# Tuning a minibinder against MCBB_1428

The target is the UPF0305 protein MCBB_1428 from Methanobacterium.

Target sequence: MKTSELLLKLKKEVERYKEIVKAPEKTDNSINSIMSRYNYENFQEILTSSINREDEDVDDFMVEDLKMRIDHYFSLYAPEDKSFREFIKIISTYLVFVAKKPLHPPGTVFKDGYRVYKGKDRYICTGKRKFMAEELSLCRYCICRF

Starting binder: NLRTAQLLRRLLDAVEDAGDNKAVIRAAYEEVARELRGLTGEDPELVAEAVEFIENAFDVYLDDESEDGMSHDELYAFFADFTAEVEQ

A model of the two together, with the target as the first chain:
Amino acid sequence: MKTSELLLKLKKEVERYKEIVKAPEKTDNSINSIMSRYNYENFQEILTSSINREDEDVDDFMVEDLKMRIDHYFSLYAPEDKSFREFIKIISTYLVFVAKKPLHPPGTVFKDGYRVYKGKDRYICTGKRKFMAEELSLCRYCICRF
Amino acid sequence: NLRTAQLLRRLLDAVEDAGDNKAVIRAAYEEVARELRGLTGEDPELVAEAVEFIENAFDVYLDDESEDGMSHDELYAFFADFTAEVEQ
């Protein structure tokens, strides 16, 4: 499908979250707080972004593979969080295929001290090469370089 | 792939010797990047990966406008790991 078609689909899917998703209250630099703010920011972008004619081809197989990996992760670690799982699938699909933004924002500090940085024209994750070895890793889809 | 590894080691040594002197590090980076791009007879995929790696790392480190920039210690550790892998 085209990126414009995918964005329209994501806008339709995200509508049910308008009444549920709230701006996060925490301002600390924990990964959970950073991700909550980042997810909220991108949720707002999906709602408000315009459809434009900069269309690219999106591989439908890669979109479904990303979603399946998220489903698998939640089935193991958070099986009760079905609504949040579906929300994360929407946000992640937007980040990877539409916005071309990293799955974790610049300033994220992972366990063991790995970090996400923004350079002049790219994003870098110092842990990418190690994280890509993990079975359920989404790093293959992330725009961050190593 | 010996030349690729030697060039990366030369840059890593220059980073260590220069301390946090970004002007010296930038000059060393630019020289090594130029030499890597000119290599022949090496694995072109490895050379391309090495060029990409140093471009990524040094773009972030040399960016003077970022408060969340990479420190000298972080650059050295990140680059040393990559260099050691190429030397294997």

All structures here are computed models, and every binding outcome is a prediction drawn from them.

## 1. F82D

The binder's F82, in helix 4, rests against the target's R129. Would F82D disrupt binding? Yes, predicted binding suffers.

The complex can no longer be modelled reliably. Aspartate might seem a natural partner for arginine, but R129 probably benefits more from a broad ring to lie against.

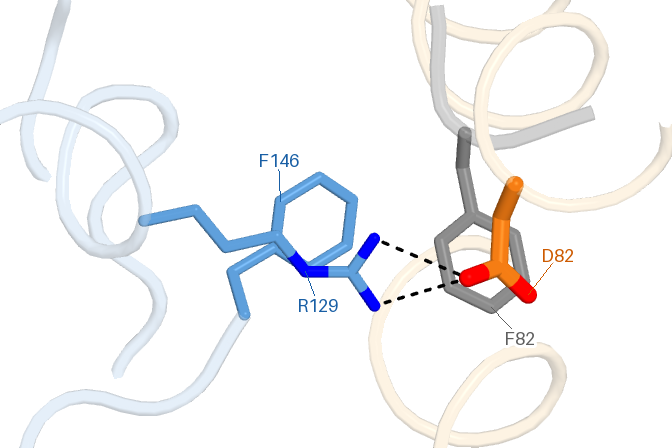
F82D near the target's R129 and F146, with the old side chain gray, the new one orange and target residues blue. Throughout, dashed lines are the polar contacts of just the one model drawn; only those that persist from model to model count as bonds in the text.

## 2. F53Y + D59E

In binder helix 3, F53 touches the target's F146, while D59 meets its G119 and hydrogen-bonds to the K120 backbone. Does F53Y + D59E raise binding? It doesn't; the prediction is flat.

Y53 reaches the target's R129 as well as F146, but E59 finds no lasting partner. Gain and loss may cancel, and the starting design stays.

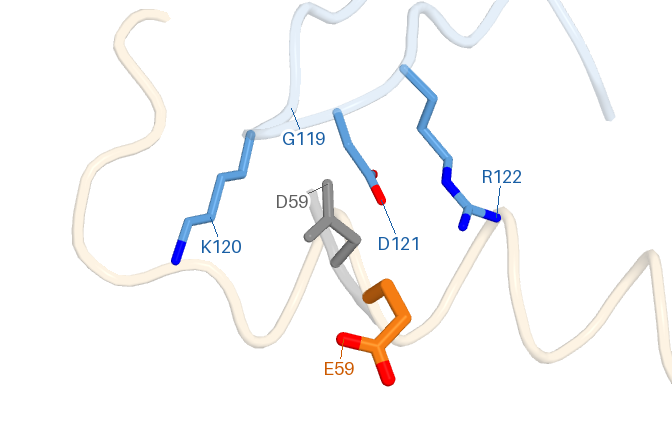
D59E beside the target's G119, K120, D121 and R122.

## 3. E74N + F82S

The binder's E74, in helix 4, forms a salt bridge with the target's R115 and a hydrogen bond with Y117; F82 leans on the target's R129. Say we engineer in E74N + F82S: gain, loss or no real change? A predicted loss.

No dependable binding arrangement emerges. Removing the ring at 82 again is a plausible cause, though the two substitutions can't be separated here.

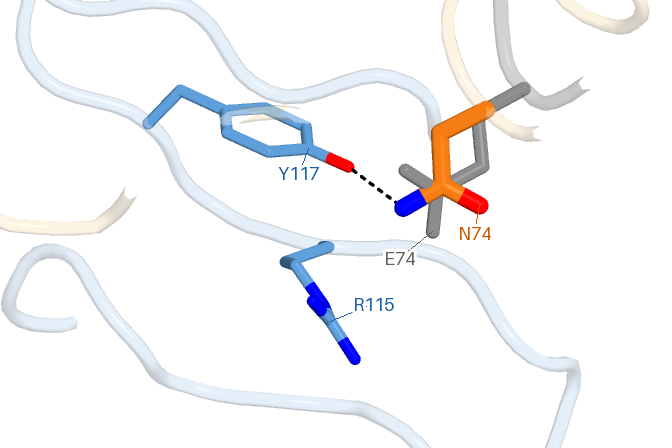
E74N with the target's R115 and Y117.

## 4. M70W

M70, in the binder loop before helix 4, lies against the target's Y117. What happens with M70W? Predicted binding probably deteriorates.

The binder's placement becomes uncertain, leaving no contacts to interpret. A rigid tryptophan may not fit where flexible methionine does.

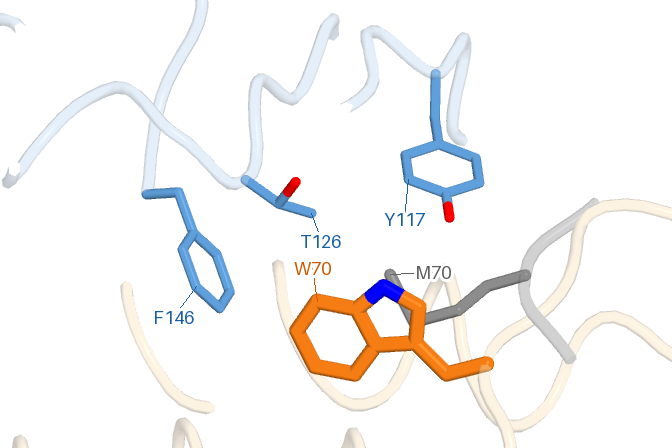
M70W among the target's Y117, T126 and F146.

## 5. E85D

Near the end of binder helix 4, E85 pairs with the target's R129. Does E85D undermine what the running best does well? No, it is predicted to keep pace.

The shorter acid retains the salt bridge, suggesting some latitude in length here. The starting design remains the running best.

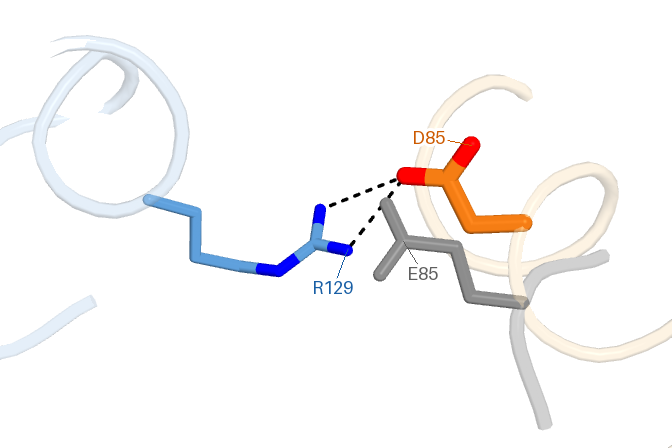
E85D next to the target's R129.

## 6. E74T

Would E74T disrupt binding, given the binder glutamate's bonds to the target's R115 and Y117? No, modelled binding looks undisturbed.

T74 only grazes Y117, but the binder's D68 takes over the salt bridge to R115, and its D59 forms one with the target's R122. These may compensate. The substitution isn't kept.

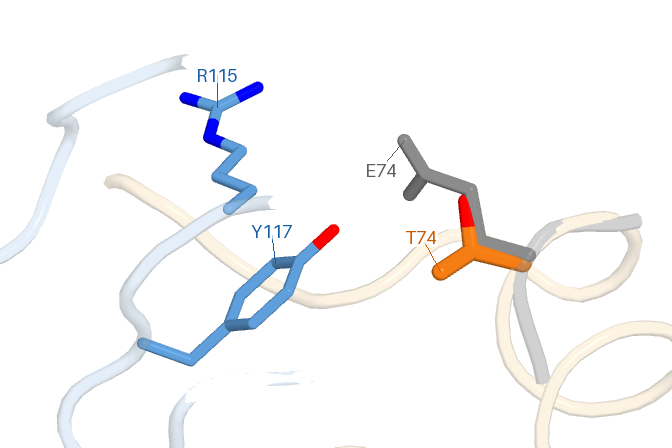
E74T with the target's R115 and Y117.

## 7. F78Y

F78, in binder helix 4, sits against the target's T126 and F146. Does F78Y raise binding? It does, by a large predicted margin, and becomes the running best.

Y78 keeps T126 but leaves F146. Elsewhere, binder D59 gains a salt bridge to target R122 and binder V60 reaches target K118, while binder E52 loses its bridge to target R145. The added hydroxyl may shift how the binder seats, but its own contacts don't explain the gain.

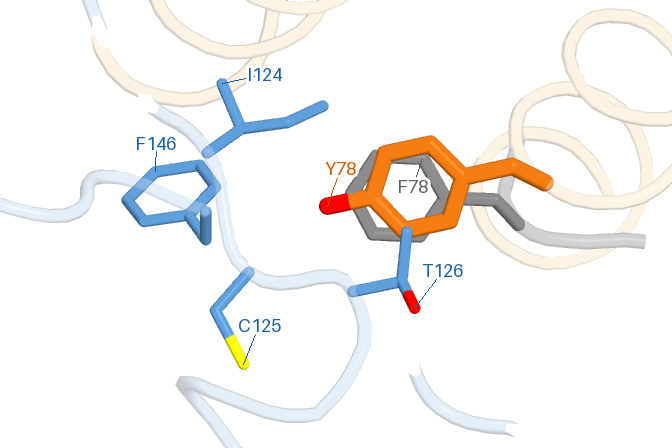
F78Y near the target's I124, C125, T126 and F146.

## 8. N56D + F79L

N56, in binder helix 3, touches the target's I124 and R145 and hydrogen-bonds to R122 and the F146 backbone. Binder F79, in helix 4, has no consistent target contact. Is N56D + F79L a gain, a loss or no real change? A large predicted loss.

D56 forms salt bridges with both arginines but gives up the backbone bond, perhaps because aspartate lacks the amide's hydrogen-bond donor. L79 stays off the interface, though it could disturb the binder's own packing.

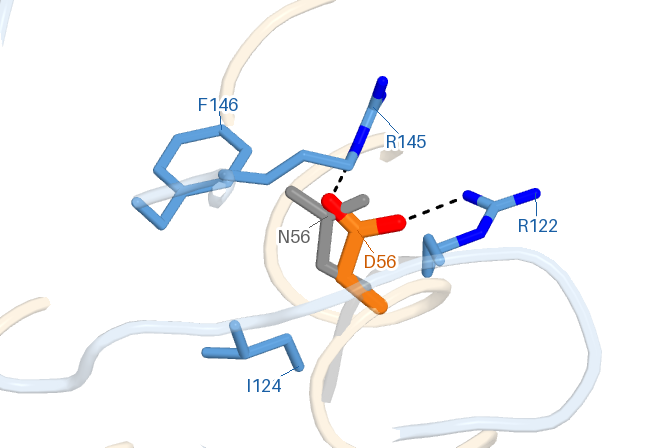
N56D among the target's R122, I124, R145 and F146.

## 9. V60I + E85P

V60, in binder helix 3, nestles against the target's Y117, K118, G119 and I124, and binder E85 pairs with target R129. What happens with V60I + E85P? Binding is expected to deteriorate.

I60 loses K118, P85 leaves R129, and binder N56 drops its bond to the target's F146 backbone. Proline removes a charge and may distort helix 4, but either substitution could be responsible.

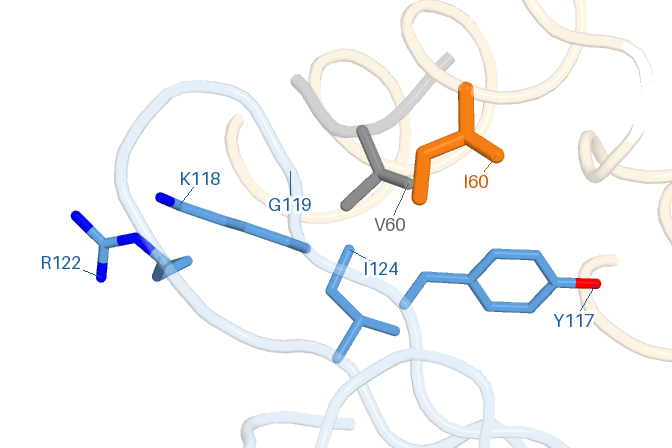
V60I against the target's Y117, K118, G119, R122 and I124.

## 10. D59Y

The binder's D59 now bonds to the target's K120 backbone and R122, while sitting near the like-charged D121. Does D59Y undermine the running best? Yes, predicted binding falls.

Y59 keeps the backbone bond and adds a hydrogen bond to D121, but the salt bridge goes, and binder N56 no longer packs against R122. An acid probably suits this arginine better than a bulky ring.

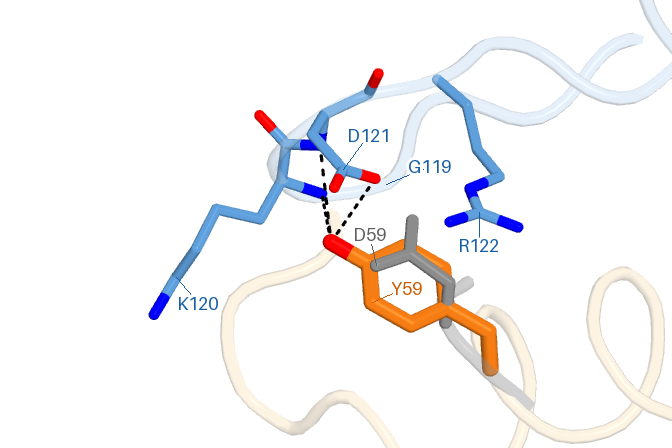
D59Y beside the target's G119, K120, D121 and R122.

## 11. D59E + D68Y

Binder D59 holds the target's K120 and R122. D68, in the binder loop, touches the target's P106 and shares a backbone hydrogen bond with K118. Would D59E + D68Y disrupt binding? No, predicted binding improves greatly, and both substitutions join the running best.

Y68 keeps the backbone bond and covers the target's G107 as well as P106, while E59 simply rests on R122. Binder Y78 also reaches target I124. Aromatic rings often lie well on proline and glycine, a plausible benefit, though neither substitution is tested alone.

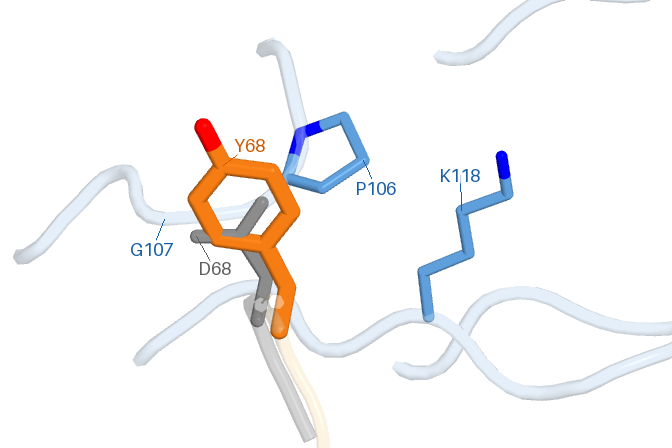
D68Y with the target's P106, G107 and K118.

## 12. N56L

Binder N56 still hydrogen-bonds to the target's R122 and F146 backbone. Does N56L raise binding? It doesn't; the models point to weaker binding.

Leucine preserves the packing on R122, I124 and R145 but loses both hydrogen bonds, and new salt bridges from binder E52 and E55 don't make up for it. Like aspartate, it misses the F146 backbone, which suggests the amide matters.

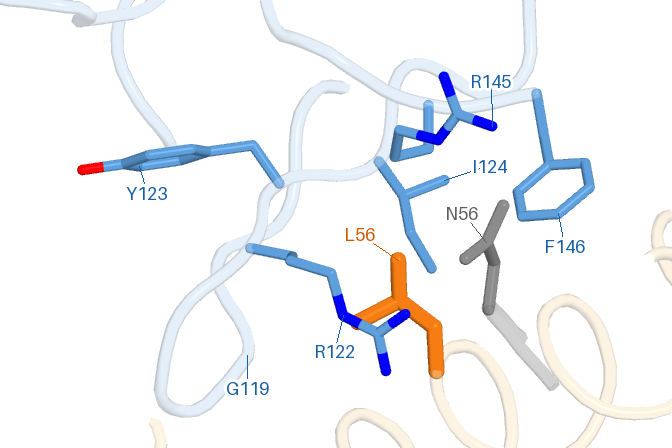
N56L surrounded by the target's G119, R122, Y123, I124, R145 and F146.

## 13. G69P

G69, in the binder loop, only brushes the target's Y117 and K118. Say we put in G69P: gain, loss or no real change? The models indicate a loss.

P69 still skims Y117, and binder Y78 slips off target I124. With so little direct contact, the cause may be proline restricting a loop shape that glycine allows.

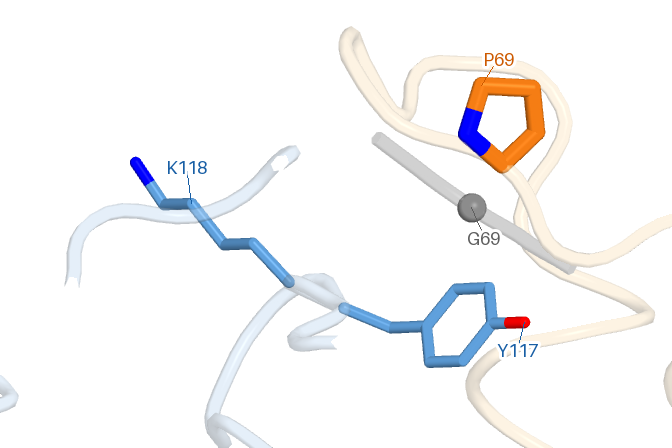
G69P near the target's Y117 and K118.

## 14. Y68T

The binder's Y68 spans the target's P106 and G107, its backbone bonded to K118. What happens with Y68T? Computed binding probably weakens.

T68 retains P106 and a hydrogen bond to the K118 backbone but misses G107. Binder V60 and D63 also lose touch with target G119. The ring likely both covers surface and steadies its neighbours.

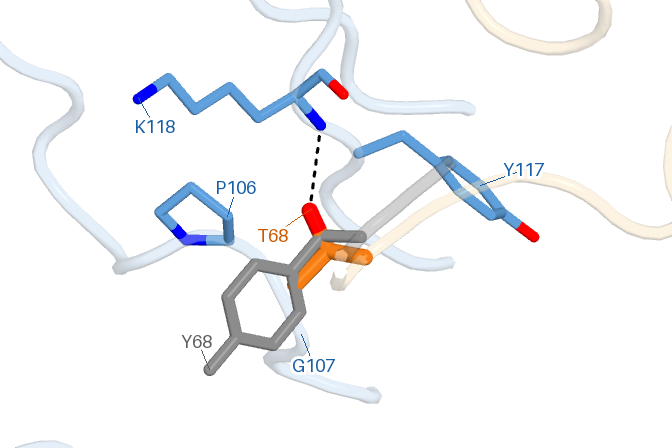
Y68T with the target's P106, G107, Y117 and K118.

## 15. E52Q + F82Y

E52, in binder helix 3, contacts the target's F146, and binder F82 lies on target R129. Does E52Q + F82Y undermine the running best? No, it keeps pace in the predictions, though it isn't adopted.

Both contacts survive. The charge at 52 looks dispensable, and tyrosine preserves the ring that aspartate and serine lack at 82.

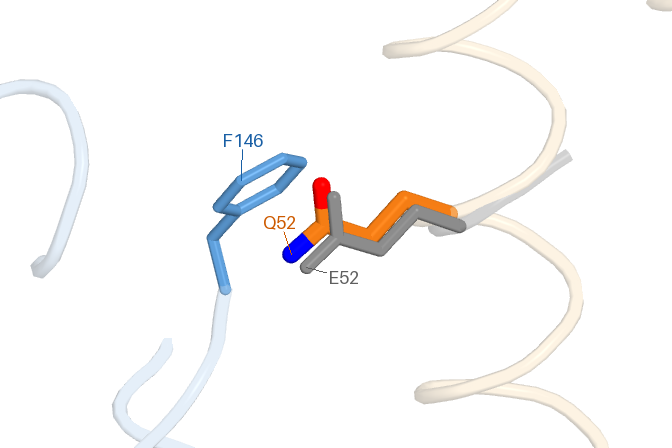
E52Q beside the target's F146.

## 16. D63E + Y68F

The binder's loop residue D63 touches the target's G119 and bonds to the K120 backbone, while binder Y68 covers target P106 and G107. Would D63E + Y68F disrupt binding? No, predicted binding holds steady, and the running best stands.

Both new residues reproduce the old contacts, suggesting that position 68 needs its ring more than its hydroxyl.

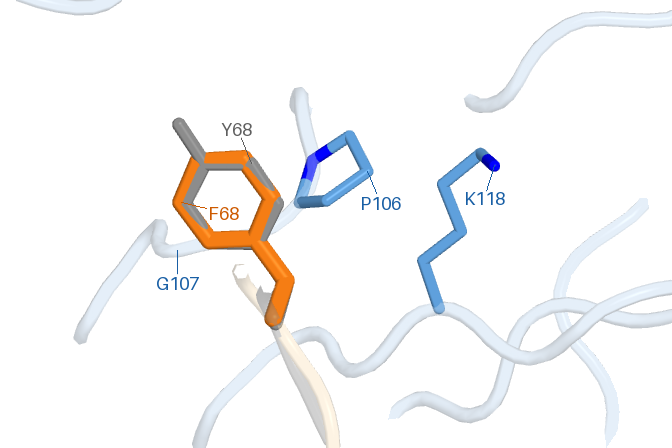
Y68F with the target's P106, G107 and K118.

## What this target wants

The best design is candidate 11, carrying D59E + D68Y + F78Y. It is predicted to bind far better than the start, with a confidently modelled interface.

Final binder: NLRTAQLLRRLLDAVEDAGDNKAVIRAAYEEVARELRGLTGEDPELVAEAVEFIENAFEVYLDDESEYGMSHDELYAYFADFTAEVEQ

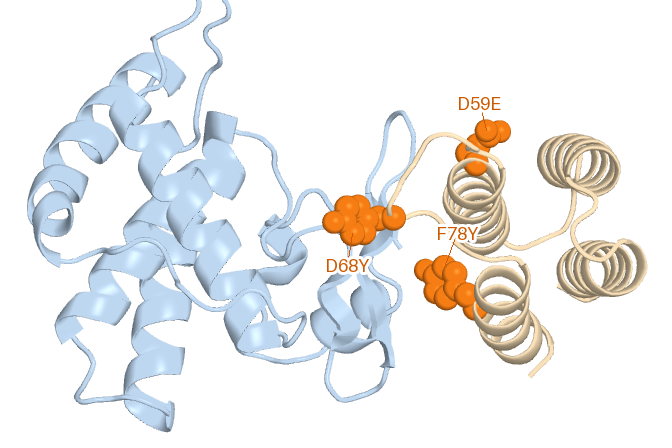
The final complex, with the target pale blue, the binder pale orange and side chains that differ from the start as orange spheres.

The predictions favor aromatic rings at three binder positions: tyrosine at 78 against the target's I124 and T126, tyrosine or phenylalanine at 68 over P106 and G107, and either ring at 82 against R129. They also favor asparagine at binder position 56, bonding to the target's R122 and F146 backbone, along with methionine at 70 and glycine at 69 in the loop.

The binder's acids allow more freedom. Aspartate or glutamate appears acceptable at 59, 63 and 85, and the charges at 52 and 74 seem optional.

The models argue against small polar residues at 68 or 82, bulky rings at 59 or 70, proline at 69 and replacing N56. The V60I + E85P pair is also best avoided. Extra salt bridges alone are a poor guide: several candidates gain them and are still predicted to bind less well.